An aspartate on a loop of TrmJ, a tRNA 2'-O-methyltransferase from Gammaproteobacteria, marked this binding site. A 91-residue minibinder faced it with three arginines and a phenylalanine, carried on a four-stranded sheet.

Target: MLSVVLVEPARAANVGAAARAMKTMGFTQLILIGSQPHLEDEARWVAHGATDILDNARVLDSFDDLRAEFDLLIATTARERGSPRTFLNPEELAITLGQSGAQSMALVFGRESSGLSNQELSQCDLFSYVPLAGDYPSLNLGQAVMVYTYALSGVERTIGLQTRDADERQIQSLKHKANELANQLGLSEQDKLRPWLQDSIGRLSERDCKLAHQLISDIMSKING

Starting binder: SDYTLTITRITQLDPKVKKYFVNAIVDDKDTGKSYPVRIIFRDIDDPDKFTRVRVRRRRSGRPASRRIQRRIRALIKRNRRFIVRRIIREQ

Computed backbone of the complex, before any changes:
């Protein structure tokens, strides 16, 4: 799942706007590092119908706590720096995250006036900025969060479905069904396919396990029909 | 203590710096348990670059015990050259 992370946000209104954008696009996980302007009345006022996101927000003391929690840390910047790093636009970011198999991701936004520090950037795994038509005006925090939550909303749903491990009962049922198929195909008890099937099934995701159940059932129906 | 490592997915994060995100599964033959593993290579050409490794329990998604994490991190460190050769071959 993707969490929106704000590093030392200065203005309560910006945090409220970020929460509103998050809720609009179906994101719920807000993390603040180093400041707590979400507790101010103005944040709640600007958030409007998204105060639940502010109420459930987590506060961390340091950036180091993010590295322990998330598979991928994505830094956002207002502009590309002269750096050997590749910077992705939001659409390219969505493609990379959708293909990655990551189960937890932090999308990290820096301070309004100074952005992310070089040390914070060095701890991130991916880098992104929003290309704009001109040099001015830049996006404020709420606008930036809206752009990214829009771009990443479809990826959030897809990643959840593709990366969840299958239930143990479903795995055991599929192993049994595969043994029945092997018997119907006449495979010997010593056939190398039997242990390979058992091991391979044990590694399936929830999505792949469901598809394999459907496939094996269809094959068995065809054979018995 | 008998572990097998299976790489399930390799994603290039940055072509300019040869940074890769690797999904793997470590199977413990003694217990029959499997551990999803997530590995970030900051630069596959530089063995001194940081590598982040996250080890989870397959069913719950919660972090594995500290002892299991240490054992699997050691396994990955010992097999770094093998994993890097696999990344190069598949790219």
């Amino acid at each position: 799942m993707l969490s929106v992370v704000l590093v030392e946000p200065a203005r309560a209104a910006n945090v409220g706007a970020a929460a509103r954008a998050m809720k609009t696009m179906g994101f719920t996980q807000l993390i603040l590092i180093g400041s707590q302007p979400h507790l101010e009345d103005e944040a709640r006022w600007v958030a409007h119908g998204a105060t639940d996101i502010l109420d459930n927000a987590r506060v961390l003391d340091s950036f180091d706590d993010l590295r322990a929690e998330f598979d991928l840390l994505i830094a956002t910047t207002a502009r590309e720096r002269g750096s050997p790093r590749t910077f992705l636009n939001p659409e390219e970011l969505a493609i990379t995250l959708g293909q990655s198999g990551a189960q937890s991701m932090a999308l990290v936004f820096g301070r309004e006036s100074s952005g992310l520090s070089n040390q914070e950037l060095s701890q991130c795994d991916l880098f992104s900025y929003v290309p704009l038509a001109g040099d001015y005006p830049s996006l404020n925090l709420g606008q930036a969060v809206m752009v990214y939550t829009y771009a990443l909303s479809g990826v959030e749903r897809t990643i959840g479905l593709q990366t969840r491990d299958a239930d143990e009962r479903q795995i055991q049922s599929l192993k049994h069904k595969a043994n029945e198929l092997a018997n119907q195909l006449g495979l010997s008890e010593q056939d190398k396919l039997r242990p390979w099937l058992q091991d391979s099934i044990g590694r399936l995701s929830e999505r792949d396990c469901k598809l394999a159940h459907q496939l094996i059932s269809d094959i068995m129906s065809k054979i018995n029909g | 203590s008998d572990y097998t490592l299976t790489i399930t997915r390799i994603t290039q994060l940055d072509p300019k710096v040869k940074k890769y995100f690797v999904n793997a599964i470590v199977d413990d033959k003694d217990t029959g348990k499997s551990y999803p593993v997530r590995i970030i290579f900051r630069d596959i050409d530089d063995p001194d670059k940081f590598t982040r490794v996250r080890v989870r329990r397959r069913r719950s998604g919660r972090p594995a015990s500290r002892r299991i994490q240490r054992r699997i991190r050691a396994l990955i460190k010992r097999n770094r050259r093998f994993i890097v050769r696999r990344i190069i071959r598949e790219q």

All complexes were computer models, and all outcomes were predictions drawn from them rather than measurements.

The aspartate was target Asp71. Binder strands 1 and 2 hydrogen-bonded to the backbone of target Gln99 and Ser100 and covered target Leu72 and Leu126, while strands 3 and 4 met Asp71 and a second target acid, Asp125. Each variant was made from the running best, initially the starting binder.

## Variant 1: two arginines

Arg52Met + Arg58Lys left the design about as likely to bind, by the model, and was not kept. On strand 4, binder Arg52 had formed a salt bridge with target Asp125 and hydrogen bonds to the backbone of target Arg67, Phe70 and Asp71. Methionine found no lasting partner. In the following loop, Lys58 let go of target Gly202 and Arg203. Relief of repulsion between Arg52 and target Arg67 may have offset these losses.

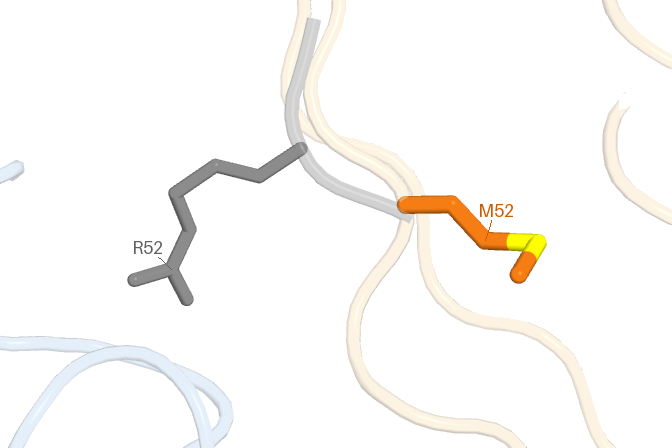
Arg52Met, with the old side chain gray and the new orange; target residues, blue elsewhere, are too distant to appear. These views use one predicted model apiece and draw its polar contacts as dashes; a bond that most other predictions lack is treated as absent in the text.

## Variant 2: strand 2 and a loop

The calculation disfavored Asn23Gln + Arg58Phe. Binder Gln23, one methylene longer than asparagine, lost the hydrogen bond to the target's Ser100 backbone. Phe58 lay against target Glu168 and Arg169 instead of Arg203, and the binder shifted. Either swap could have been responsible.

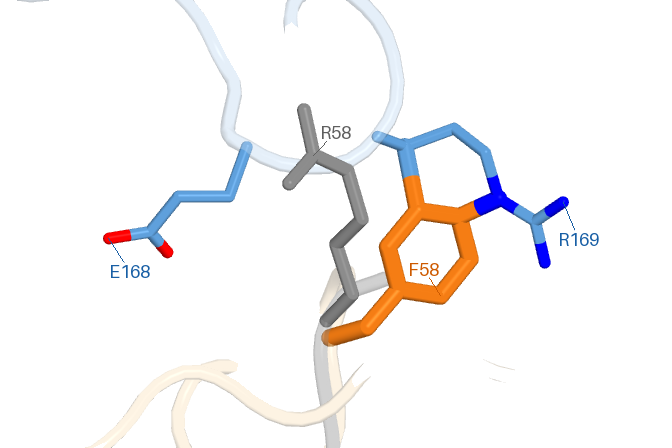
Arg58Phe beside target Glu168 and Arg169, with the old binder overlaid on the new pose.

## Variant 3: two glutamates

Asp27Glu + Arg54Glu was neither favored nor disfavored by the calculation, and was set aside. Binder position 54 gave up its salt bridge to target Asp71 and its bonds to the target's Ala68 and Glu69 backbone. Possibly in compensation, binder Arg56 picked up the Ala68 backbone. Position 27 traded a salt bridge with target Arg203 for one with Lys175.

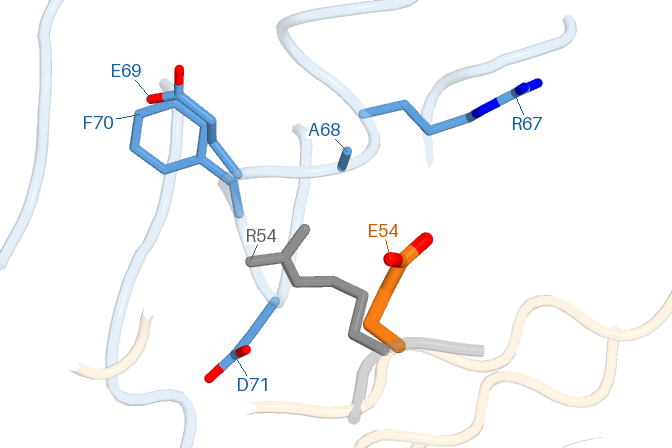
Arg54Glu beside the target stretch from Arg67 to Asp71.

## Variant 4: two tyrosines

With Lys19Tyr + Arg38Tyr, the design was far less likely to bind, by the model. Binder Tyr19 retained lysine's bond to the target's Asp125 backbone. On strand 3, Tyr38 stayed against target Asp71 and bonded to the Ser100 backbone, which binder Asn23 released. Removing two positive charges beside two target aspartates may have cost more than the rings supplied.

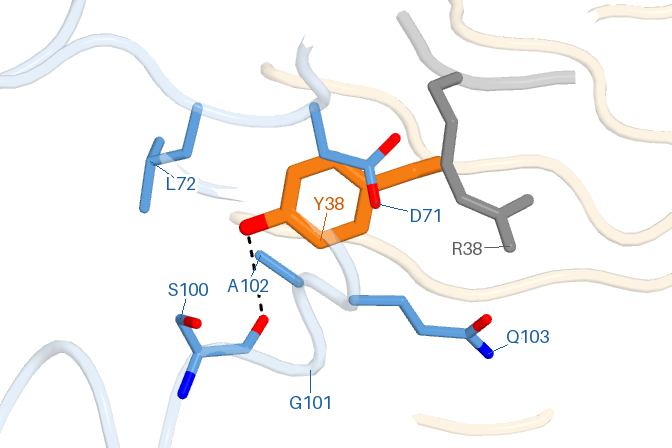
Arg38Tyr near target Asp71, Leu72 and Ser100 to Gln103.

## Variant 5: aliphatic side chains

Arg38Leu + Arg58Ile was disfavored by the calculation. Binder Leu38 still touched target Asp71, and Ile58 still touched target Arg203, but the hydrogen bonds from position 58 disappeared. Hydrocarbon side chains cannot donate such bonds or balance a carboxylate, which may explain the decline.

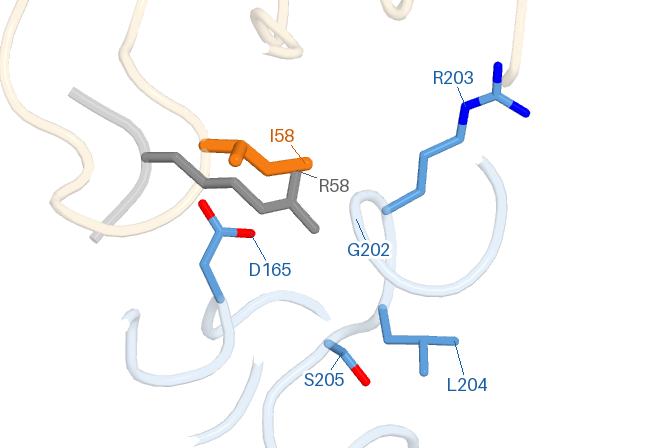
Arg58Ile near target Asp165 and Gly202 to Ser205.

## Variant 6: strands 1 and 2

The calculation strongly disfavored Leu13Lys + Asp27Tyr, and the binder could not be placed reliably. Binder Leu13 had rested on target Leu126, while Asp27 had paired with target Arg203. A charged lysine probably suited that hydrophobic patch poorly, although the swap at 27 also removed an acid needed for the salt bridge.

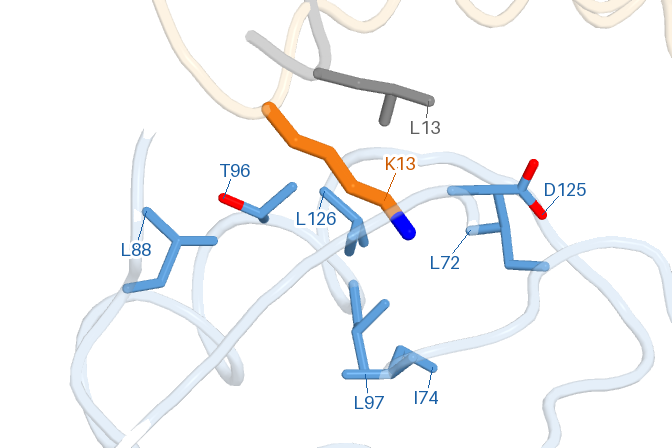
Leu13Lys overlaid on the earlier pose, among target residues including Leu72, Ile74, Leu88, Leu97 and Leu126.

## Variant 7: along strand 2

Asn23Tyr + Asp27Glu made binding much less likely, by the model, and left the binder's position uncertain. Glu27 had been tolerated in variant 3, so suspicion fell on Tyr23. Its ring may not have fitted where the small amide had reached the target's Ser100 backbone.

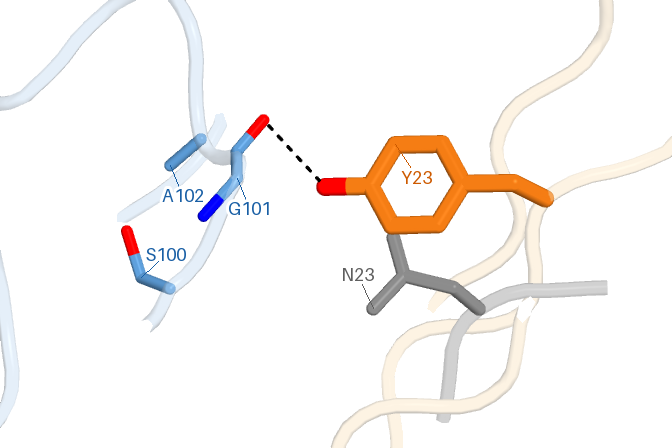
Asn23Tyr beside target Ser100, Gly101 and Ala102.

## Variant 8: two amides

Asn23Gln + Arg38Asn was heavily disfavored by the calculation. Binder Gln23 bonded to the backbone of target Gly101 instead of Ser100, Asn38 hydrogen-bonded to target Asp71, and the pose moved. Both amides found partners, but binder Phe21 lost touch with target Ser100, suggesting a poorer fit across the sheet.

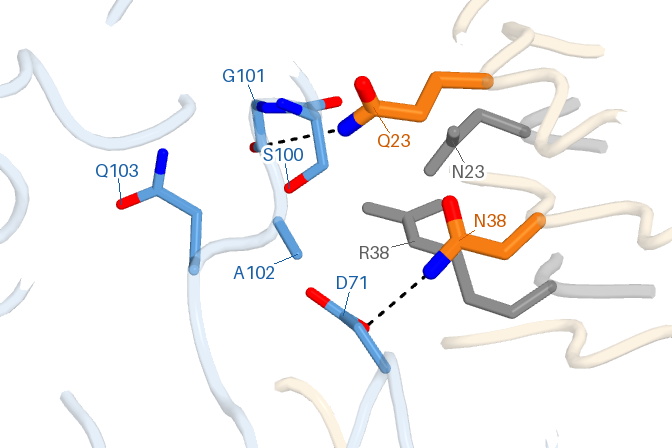
Asn23Gln + Arg38Asn near target Asp71 and Ser100 to Gln103.

## Variant 9: strands 1 and 4

By the model, Thr11Pro + Arg54Lys was far less likely to bind, and no dependable complex emerged. Binder Thr11 had hydrogen-bonded to the target's Gln99 backbone. Proline lacks both a hydroxyl and a backbone NH, and often distorts strands. It seemed the likelier cause, since the design had tolerated losing Arg54 in variant 3.

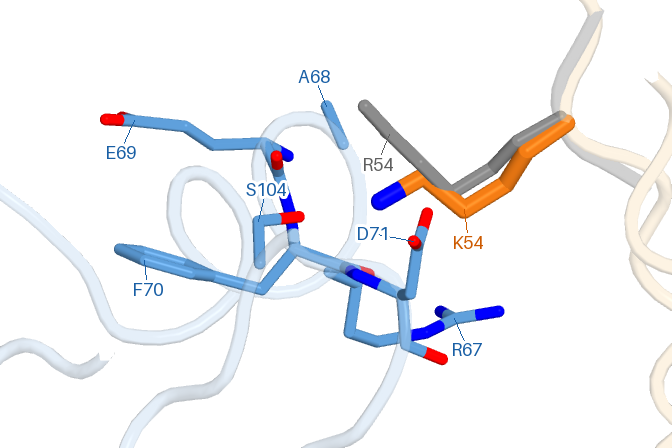
Arg54Lys overlaid on the earlier pose, beside target Arg67 to Asp71 and Ser104.

## Variant 10: strands 1 and 3

The calculation favored Ile10Val + Pro36Glu, which became the running best. Neither original residue had made steady contact with the target, and of the replacements only Glu36 grazed it, at Gln103. Binder Arg9 gained contact with target Ser100, while Arg56 lost its bond to target Ser104. These contacts did not explain the gain; removing proline may have made strand 3 more regular.

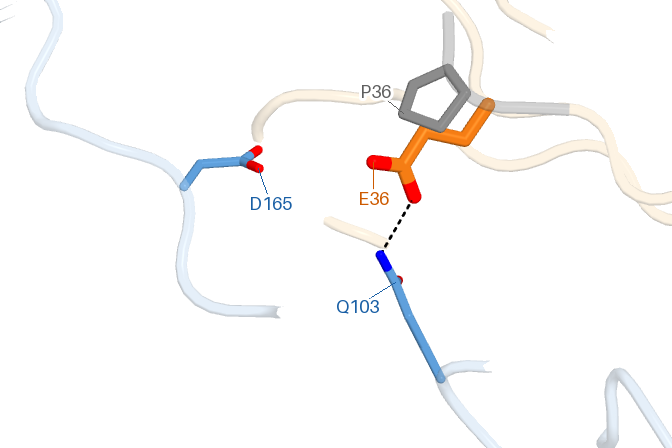
Pro36Glu near target Gln103 and Asp165.

## Variant 11: strands 2 and 4

Asn23Gln + Val55Thr was less likely to bind than the new running best, by the model. This time binder Gln23 kept the bond to the target's Ser100 backbone, and position 55 had no steady target contact before or after. The cause was unclear, although every variant containing Gln23 had fared worse.

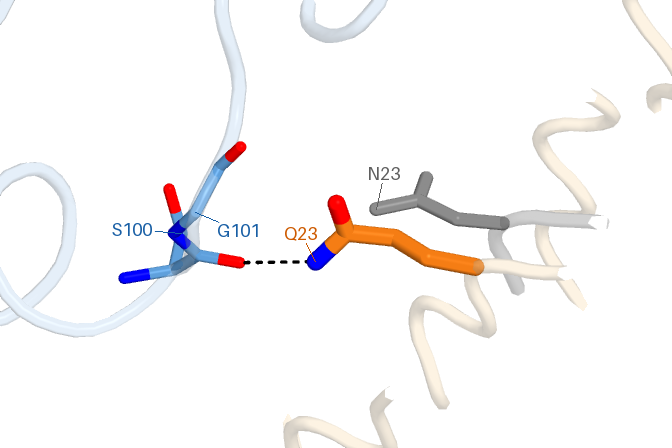
Asn23Gln beside target Ser100 and Gly101.

## Variant 12: along strand 3

The calculation disfavored Ser34Arg + Arg38Asn. In the running best, binder Arg38 formed a salt bridge with target Asp71; asparagine offered only a hydrogen bond. Arg34 reached target Arg203, while binder Asn23 lost its bond to target Ser100. Net charge was unchanged, so where the positive charge sat may have mattered.

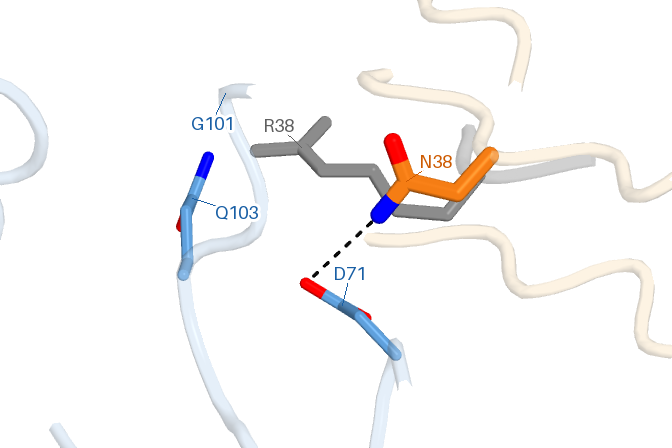
Arg38Asn near target Asp71, Gly101 and Gln103.

## Variant 13: a tyrosine and a lysine

Gln12Tyr + Phe21Lys was strongly disfavored by the calculation, which found no trustworthy placement. Binder Gln12 had lacked a steady partner, whereas Phe21 had lain against target Asp71, Leu72, Ser100 and Ala102. A flexible, charged lysine probably could not replace a ring spanning two target segments, even with an aspartate nearby.

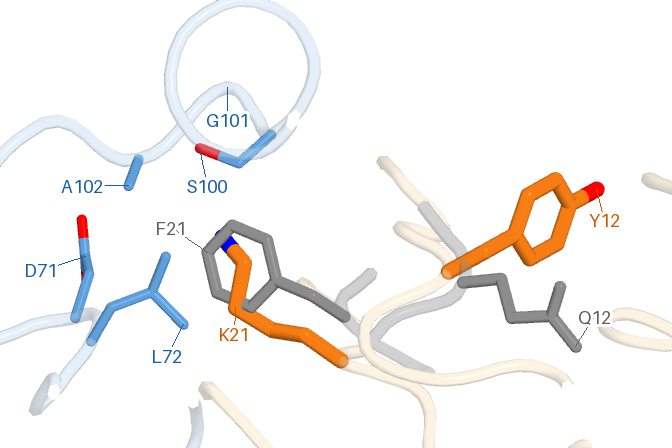
Gln12Tyr + Phe21Lys with target Asp71, Leu72 and Ser100 to Ala102.

## Variant 14: strand 4 and the helix

After Arg56Val + Arg71Ala, binding was about equally likely, by the model, and the running best stood. Valine dropped binder Arg56's salt bridge to target Asp71 and its hydrogen bond to target Gln103. Binder position 71, on the helix, made no steady target contact in either form. With binder Arg38 and Arg54 still serving the aspartate, Arg56 may have been redundant.

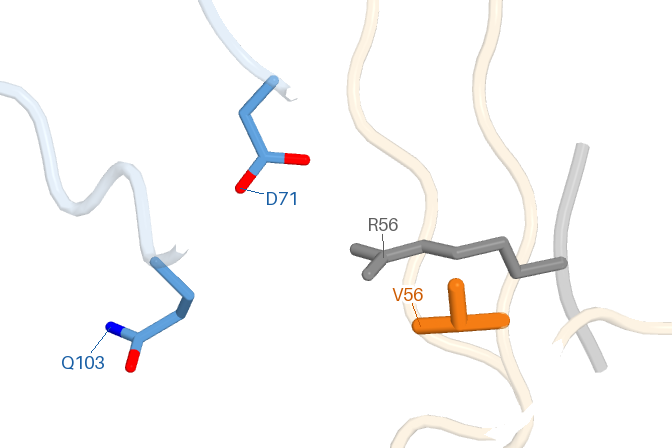
Arg56Val near target Asp71 and Gln103.

## Variant 15: strands 2 and 3

Lys19Arg + Ile40Val made the design more likely to bind, by the model, and became the running best. Binder Lys19 had bonded to the backbone of target Asp125; arginine's branched guanidinium group suited bonding to the Cys124 backbone as well. The smaller Val40 stayed against target Asp125 and may have left room for arginine, but neither swap was tested alone.

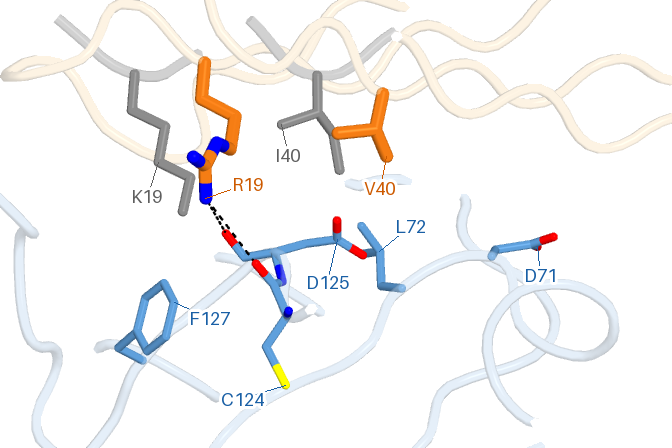
Lys19Arg + Ile40Val near target Asp71, Leu72, Cys124, Asp125 and Phe127.

## What the predictions favored

The overall best design carried Ile10Val + Lys19Arg + Pro36Glu + Ile40Val. The calculation favored it over the start, and its interface was predicted with confidence.

Final binder: SDYTLTITRVTQLDPKVKRYFVNAIVDDKDTGKSYEVRIVFRDIDDPDKFTRVRVRRRRSGRPASRRIQRRIRALIKRNRRFIVRRIIREQ

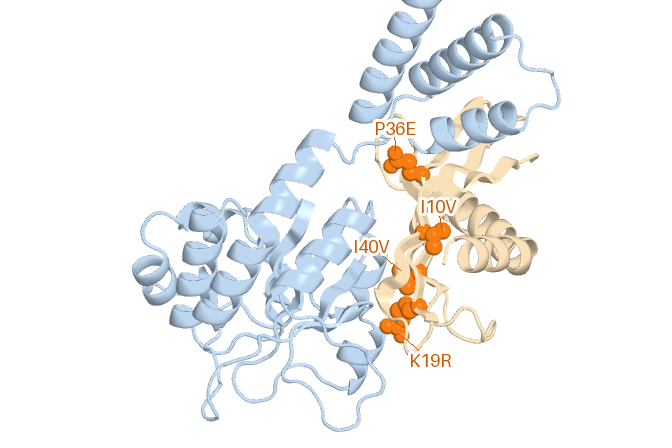
The final complex, with the target pale blue, the binder pale orange and the changed side chains as orange spheres.

Because swaps came in pairs, preferences at single positions remained inferences. The predictions favored a hydrophobic center, with binder Leu13 against target Leu72 and Leu126, and the Phe21 ring across target Leu72, Ser100 and Ala102. Around it, binder Arg9, Asp14 and the short amide of Asn23 bonded to the target backbone at Gln99, Thr86 and Ser100, respectively, although positions 9 and 14 were never varied.

They also favored positive side chains near the target's acids: binder Arg38 by Asp71, and Arg19, alongside a compact Val40, by Asp125. Binder Arg42, Arg52 and Arg54 supplied salt bridges, yet variants lacking Arg52, Arg54 or Arg56 held level, so a rich set of contacts did not make a residue essential. The changes to avoid, by the model, were lysine at 13 or 21, larger side chains at 23, neutral ones at 38, and proline in the strands at 11 and perhaps 36.